The binder, a nanobody, covers a patch of bacteriophage lambda NinG protein where a loop runs into short strands, with helices nearby.

Target sequence: MSTNKLKSRLDTVFAMFVRLRDALPGGAFKCISCGRLLPFEQSDCGHYINRQHMATRFNEKNCNAQCRKCNRFDEGNIQGYRRGLIAKYGEPTVLMLEAMKNQINKISDFEYRAMIDYYRKEVKRLKKEKLIR

Starting nanobody: QVQLVESGGGSVQPGESLRLSCQASGRLSDIFLVAWYRQAPGKQRELVARIFDDGDTAYGDSAWGRFTISRDNTRNTVYLQMTSLNVEDTAVYYCNGLRDVPDPDGRVEEYWGRGTQVTVSS

Backbone model:
């Protein structure tokens, strides 16, 4: 499997992990940026620092459940997202993410496979725990 | 503020049925998700079943096939029909509700009832 195919597979499983991590028991979630409560199926994995930046693309704090309106229609609602991140992790974490974005992060094929396996297990566990299909 | 009040608990023998009720003091249709949890002595609280405002349901492994959650918006009540009860179902059952009210601090409006005791003993 090529490195680009491994990256794409990690994108998929990591996005599902983020959505499940942020889901409430029973299958609701609260949008990181606008605060609305919605069913799990309407969640996206929203990136605070744009996903083009590899240093933060798979960073668990940079990625949070976000509603489709904010993520797709409102250009990510960056101001709401930043407020949500400060409430969730504190401002020092947000400043660290903002400082990281131009760092170089090369991920090996072995690391991609390890992360894919790890997040697959987490996805399976979280679906059962939160009653999400 | 919304209050949730559970009723219908009691003592029954194995194999019998009970129906729990969770009555909301406001309009049930304003509550996005209502869930039943239970907690047996010495155990962690577990999610038993939940129902969304559109009627969509989900069940935990312990409830699947035996319990049915339903809602009646005209009575502002959510029910948990429990059948084929066994000793392991003995617990305090709690009603939980989530309301969609945007909160600038990112908190969800969450309401809990006081609980109703279910005891299954031979």
């Amino acid at each position: 499997m090529s490195t680009n195919k491994l990256k794409s597979r990690l994108d998929t499983v990591f996005a599902m992990f983020v959505r499940l991590r942020d889901a409430l028991p029973g299958g609701a979630f609260k949008c990181i940026s606008c605060g609305r409560l919605l069913p799990f199926e309407q969640s996206d994995c929203g990136h605070y620092i744009n996903r083009q930046h590899m240093a933060t693309r798979f960073n668990e704090k940079n990625c949070n459940a976000q509603c489709r309106k904010c993520n797709r229609f409102d250009e990510g609602n960056i101001q709401g997202y930043r407020r949500g991140l400060i409430a969730k992790y504190g401002e020092p974490t947000v400043l660290m993410l903002e400082a990281m974005k131009n760092q170089i992060n090369k991920i090996s094929d072995f690391e991609y496979r390890a992360m894919i396996d790890y997040y697959r297990k987490e996805v399976k566990r979280l679906k059962k725990e939160k009653l999400i299909r | 503020q919304v209050q949730l009040v559970e009723s219908g608990g009691g003592s029954v023998q194995p194999g019998e049925s009970l129906r729990l009720s969770c009555q909301a003091s406001g309009r049930l249709s304003d509550i996005f998700l209502v869930a039943w949890y239970r907690q047996a002595p010495g155990k962690q609280r577990e999610l038993v079943a939940r129902i969304f405002d559109d009627g969509d349901t989900a069940y935990g492994d312990s409830a699947w096939g035996r319990f049915t959650i339903s809602r009646d918006n005209t009575r502002n009540t959510v029910y948990l029909q429990m059948t084929s009860l066994n000793v392991e179902d003995t617990a305090v059952y709690y009603c939980n509700g989530l309301r969609d009210v945007p909160d600038p601090d990112g908190r969800v409006e969450e309401y809990w009832g006081r609980g109703t005791q279910v005891t299954v003993s031979s």

Every structure and binding effect described here is computed, and however plausible, none has been measured. Residues are numbered sequentially along each chain, not by an antibody scheme. Each candidate is built from the parent, the best design so far, and compared with it.

We begin with F32W in CDR1, where the phenylalanine rests against target A28, L37, L38 and P39. Following this substitution, the target is predicted to be bound far worse than by the parent. No reliable pose emerges, perhaps because the larger indole does not fit the space.

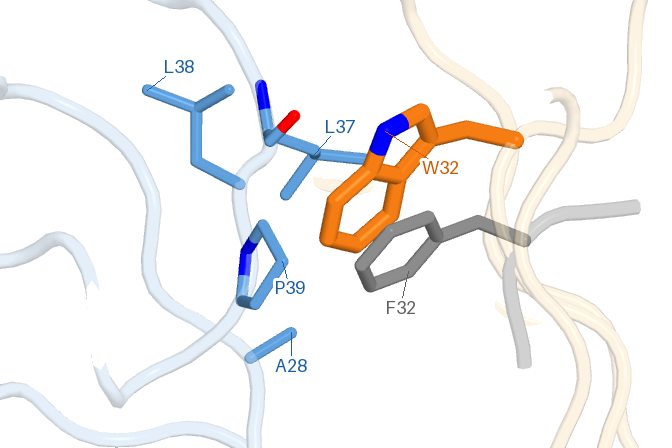
F32W beside target A28, L37, L38 and P39, with the old side chain gray, the new one orange and target residues blue. Each close-up shows one of several predicted models, with close polar atoms joined by dashes; the discussion ignores those that don't recur across predictions.

In L33I/A58V, the CDR1 leucine lies against target G26, and the CDR2 alanine grazes target L131. Introduced into the parent, the pair produces a large loss in predicted binding. The model cannot place this candidate with confidence. Both new side chains are β-branched and may fit awkwardly, but their effects cannot be separated.

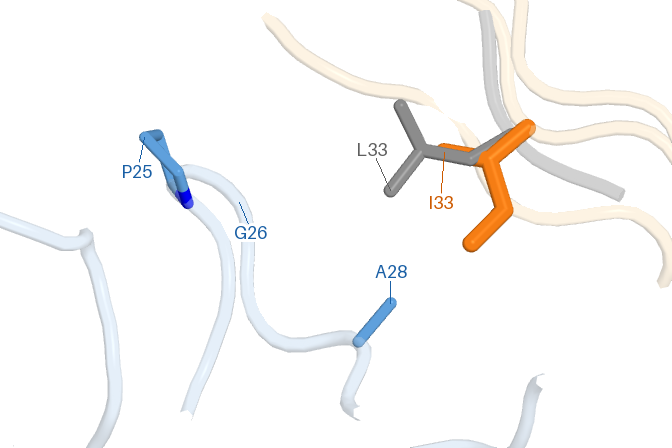
L33I, overlaid on the parent's pose, with target P25, G26 and A28.

The binder is next changed by A58I/R107Y. Its A58 only brushes target L131, as R107 in CDR3 does target K30. What follows for predicted binding is severe impairment. There is no dependable pose, and such faint original contacts do not explain why.

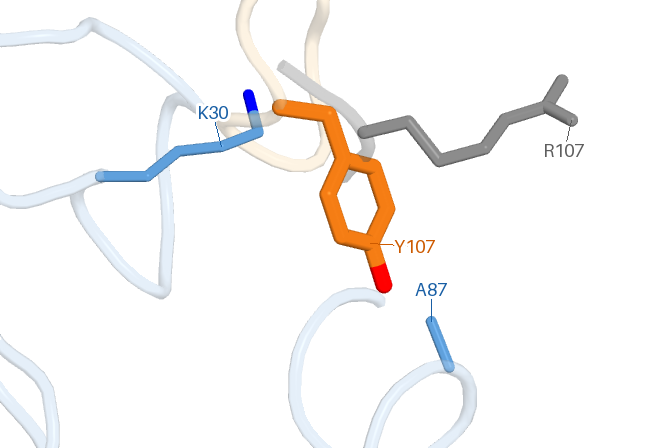
R107Y, overlaid on the parent's pose, with target K30 and A87.

G106L replaces a CDR3 glycine that scarcely meets target K30. This candidate's predicted binding is stronger than the parent's. The leucine nestles against target I32 and G84, probably burying nonpolar surface that glycine could not reach. G106L becomes the parent.

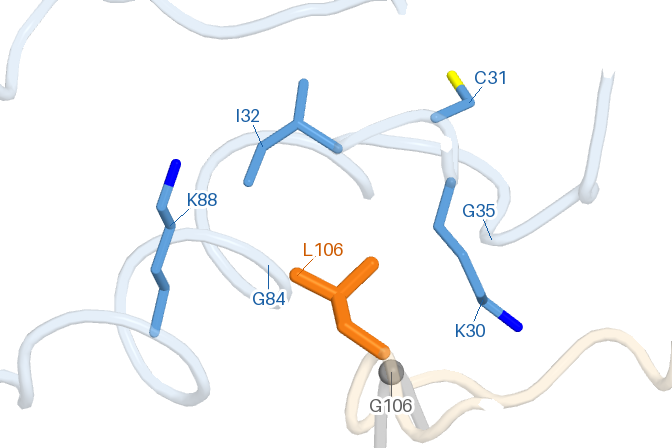
G106L among target K30, C31, I32, G35, G84 and K88.

F32H/P104G alters the phenylalanine lying on target A28, L37, L38 and P39, and a CDR3 proline that leans on target R83. The computed verdict is detrimental. The histidine touches only target L37, hydrogen bonding to its backbone, and the glycine just grazes target A87. The pose shifts: binder Y37 picks up target G26 and L131, and binder F52 reaches L37, while binder L47 loses P25 and L131 and binder R50 loses its hydrogen bond to G26. Either poorer packing or a looser CDR3 could be responsible.

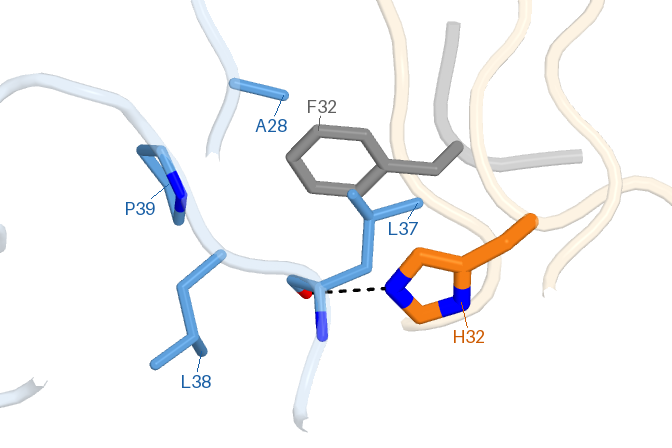
F32H with target A28, L37, L38 and P39.

F32D puts a carboxylate where the ring meets that same stretch of target. Per the model, it probably lowers affinity sharply. No credible pose is found, as might be expected when a small, charged group faces nonpolar side chains.

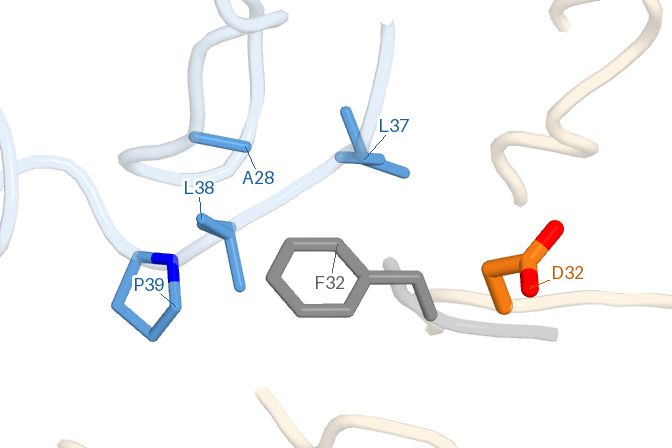
F32D with target A28, L37, L38 and P39.

F32Y adds just a hydroxyl to the ring lying on target A28, L37, L38 and P39. With it, the target is expected to be bound much worse than by the parent. Tyrosine keeps the other contacts but loses P39, suggesting that the site has little tolerance for extra length or polarity.

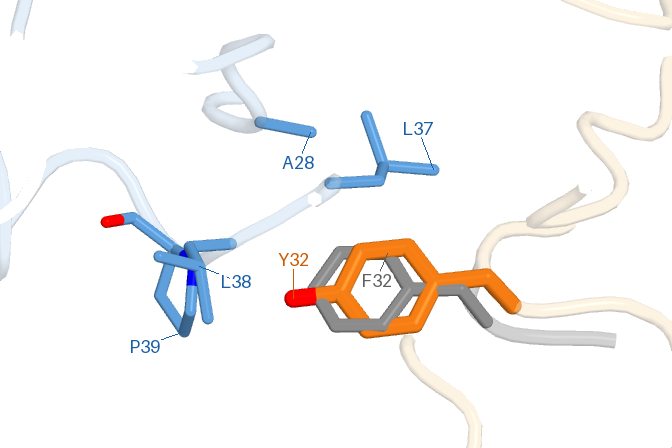
F32Y with target A28, L37, L38 and P39.

V101Y/V108Q replaces two CDR3 valines. V101 hydrogen bonds through its backbone to target K30, and V108 sits against target L24 and K30. Together the substitutions produce a steep loss in modelled binding. The pose is uncertain; tyrosine may crowd the loop, or glutamine may spoil a nonpolar contact.

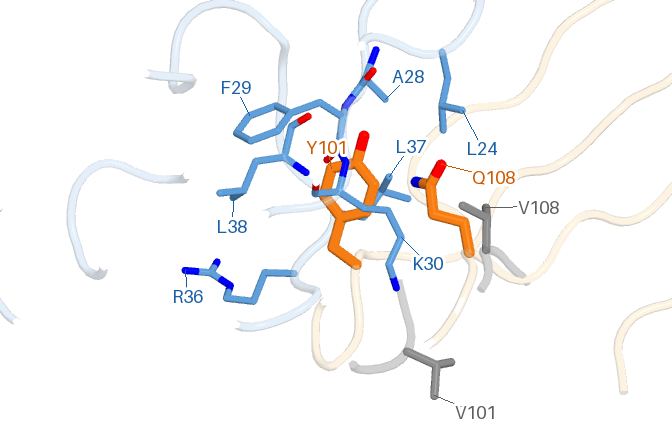
V101Y/V108Q, overlaid on the parent's pose, with target L24, A28, F29, K30, R36, L37 and L38.

CDR3 is then changed by D103Y/D105L/R107S. In the parent, D103 brushes target K30 and G35, D105 brushes target A87, and the backbone of R107 hydrogen bonds to K30. What follows for predicted binding is enhancement. L105 settles on target R83 and A87, S107 keeps the backbone bond, and Y103 makes no lasting contact. Binder D100 also gains a salt bridge with K30, and binder V108 a contact with target L37. The added packing and ion pair plausibly help, though no single substitution can be credited. All three are carried forward.

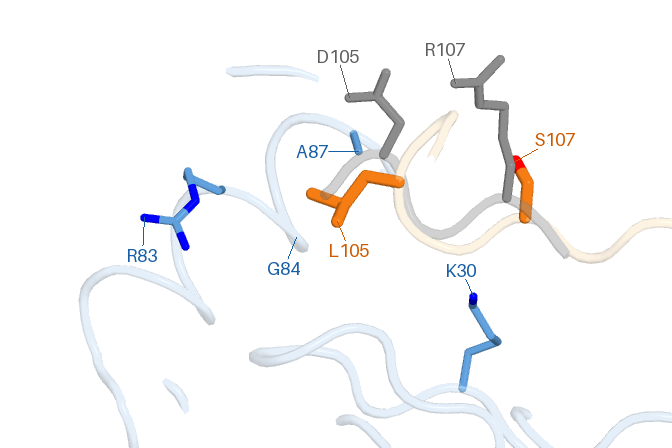
D105L and R107S with target K30, R83, G84 and A87.

In Y59L/D100V, the CDR2 tyrosine only skims target L131. The CDR3 aspartate forms the salt bridge with target K30, rests on target L37 and hydrogen bonds to its backbone. This candidate's computed binding is far weaker than the parent's. It has no trustworthy pose. Valine can make neither of the aspartate's polar bonds, a likely cost, although Y59L may contribute.

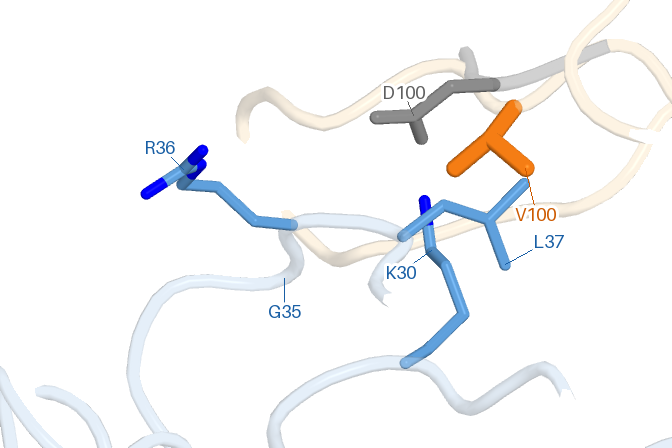
D100V, overlaid on the parent's pose, with target K30, G35, R36 and L37.

L33Q/R99S replaces the leucine lying on target G26 and a CDR3 arginine at the fringe of target L37. The model's verdict is beneficial. Q33 keeps the G26 contact and adds a hydrogen bond to the backbone of target P25, while S99 remains peripheral. An amide suits exposed loop backbone and may explain the gain, though removing an arginine near a basic target could also help. This candidate becomes the parent.

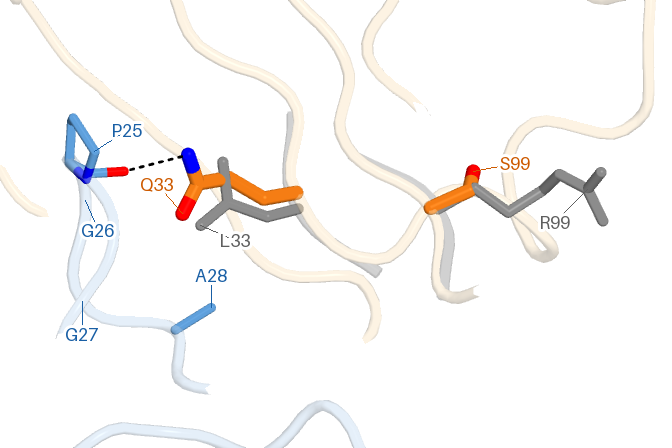
L33Q/R99S with target P25, G26, G27 and A28.

S99F enlarges that serine, which hardly meets target L37. According to the model, affinity probably falls a long way. No convincing pose remains, and the contacts offer no explanation. Since arginine was accommodated here, a rigid, nonpolar ring may be disturbing the loop itself.

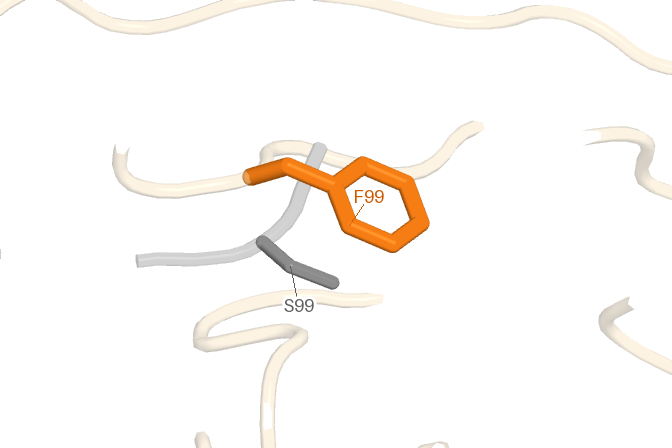
S99F, with no target residue close enough to be drawn.

Y59L/L98V/D100S changes a tyrosine grazing target L131 and R133, a CDR3 leucine resting on target L24, and the aspartate that holds target K30 and L37. Afterwards, the target is predicted to be bound far less well. The candidate cannot be placed reliably. Serine lacks the charge for the salt bridge and valine may fall short of L24, but the blame cannot be apportioned.

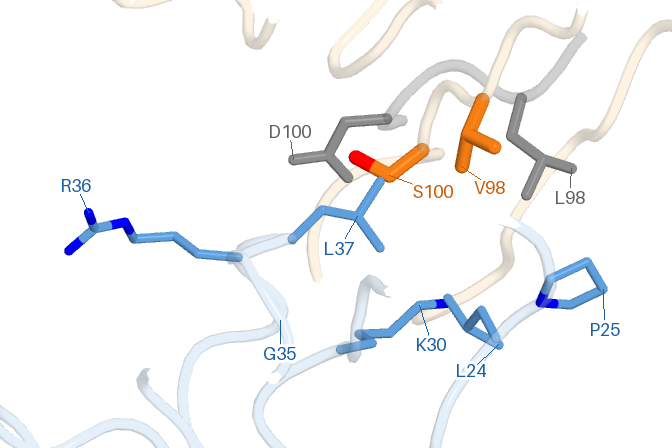
D100S and L98V with target L24, P25, K30, G35, R36 and L37.

Y59L/D100W again replaces the tyrosine near target L131 and R133 and the aspartate bonded to target K30 and L37. In the parent, this produces a heavy loss in expected binding. The pose is unresolved. Loss of the carboxylate would account for all the D100 results, but so could Y59L, which accompanies each of them.

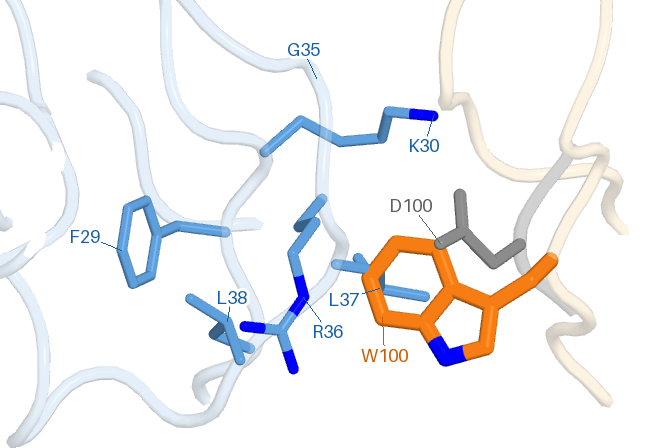
D100W, overlaid on the parent's pose, with target F29, K30, G35, R36, L37 and L38.

With F32I, an aliphatic side chain replaces the ring spanning target A28, L37, L38 and P39. The predicted consequence is marked impairment. The isoleucine reaches only L37. Binder F52 picks up A28, but binder L105 loses target R83 and A87. Hydrophobicity alone seems insufficient without phenylalanine's flat shape.

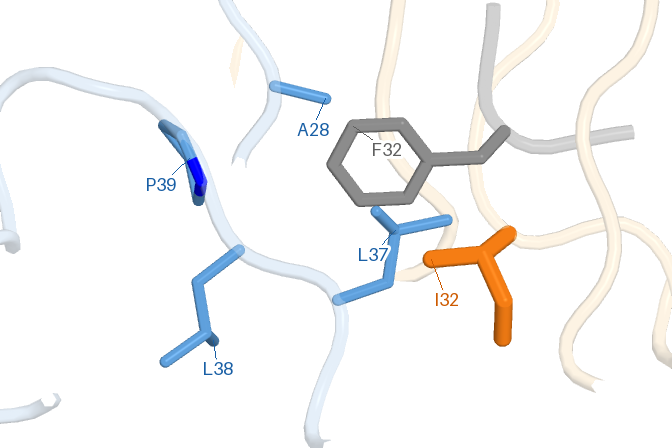
F32I with target A28, L37, L38 and P39.

The best design overall carries L33Q/R99S/D103Y/D105L/G106L/R107S. It is predicted to bind far better than the starting nanobody, with a confidently modelled interface.

Final nanobody: QVQLVESGGGSVQPGESLRLSCQASGRLSDIFQVAWYRQAPGKQRELVARIFDDGDTAYGDSAWGRFTISRDNTRNTVYLQMTSLNVEDTAVYYCNGLSDVPYPLLSVEEYWGRGTQVTVSS

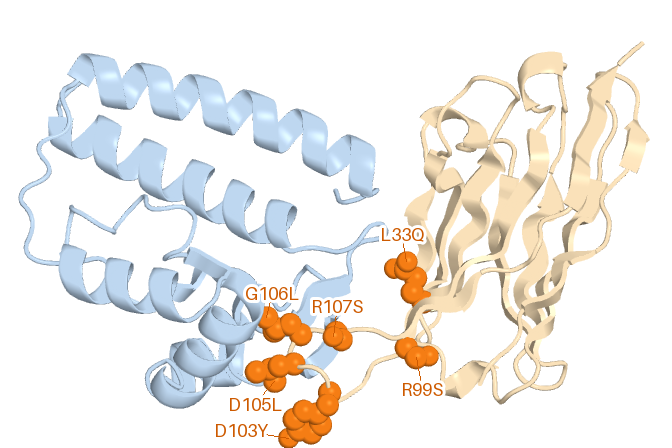
The final complex, with the target pale blue, the binder pale orange and side chains that differ from the start shown as orange spheres.

The predictions favor a binder that keeps phenylalanine at position 32, across target A28, L37, L38 and P39; larger, polar, charged and aliphatic replacements all fare worse. Beside it, glutamine at 33 and arginine at 50 hydrogen bond to the backbone of target P25 and G26, while binder L47 and F52 pack around that loop and binder D61 pairs with target R133.

In CDR3, they favor aspartate at 100, serving target K30 and L37, with backbone bonds to K30 from positions 101 and 107. Nonpolar side chains at 98 and 108 cover target L24. Leucine at 106 reaches target I32, G84 and K88, the one gain traced to a single substitution, and leucine at 105 extends that packing to R83 and A87. Phenylalanine at 99 is best avoided. So, more tentatively, are β-branched residues at 58, leucine at 59, and tyrosine at 101 or glutamine at 108, all tried only alongside other substitutions.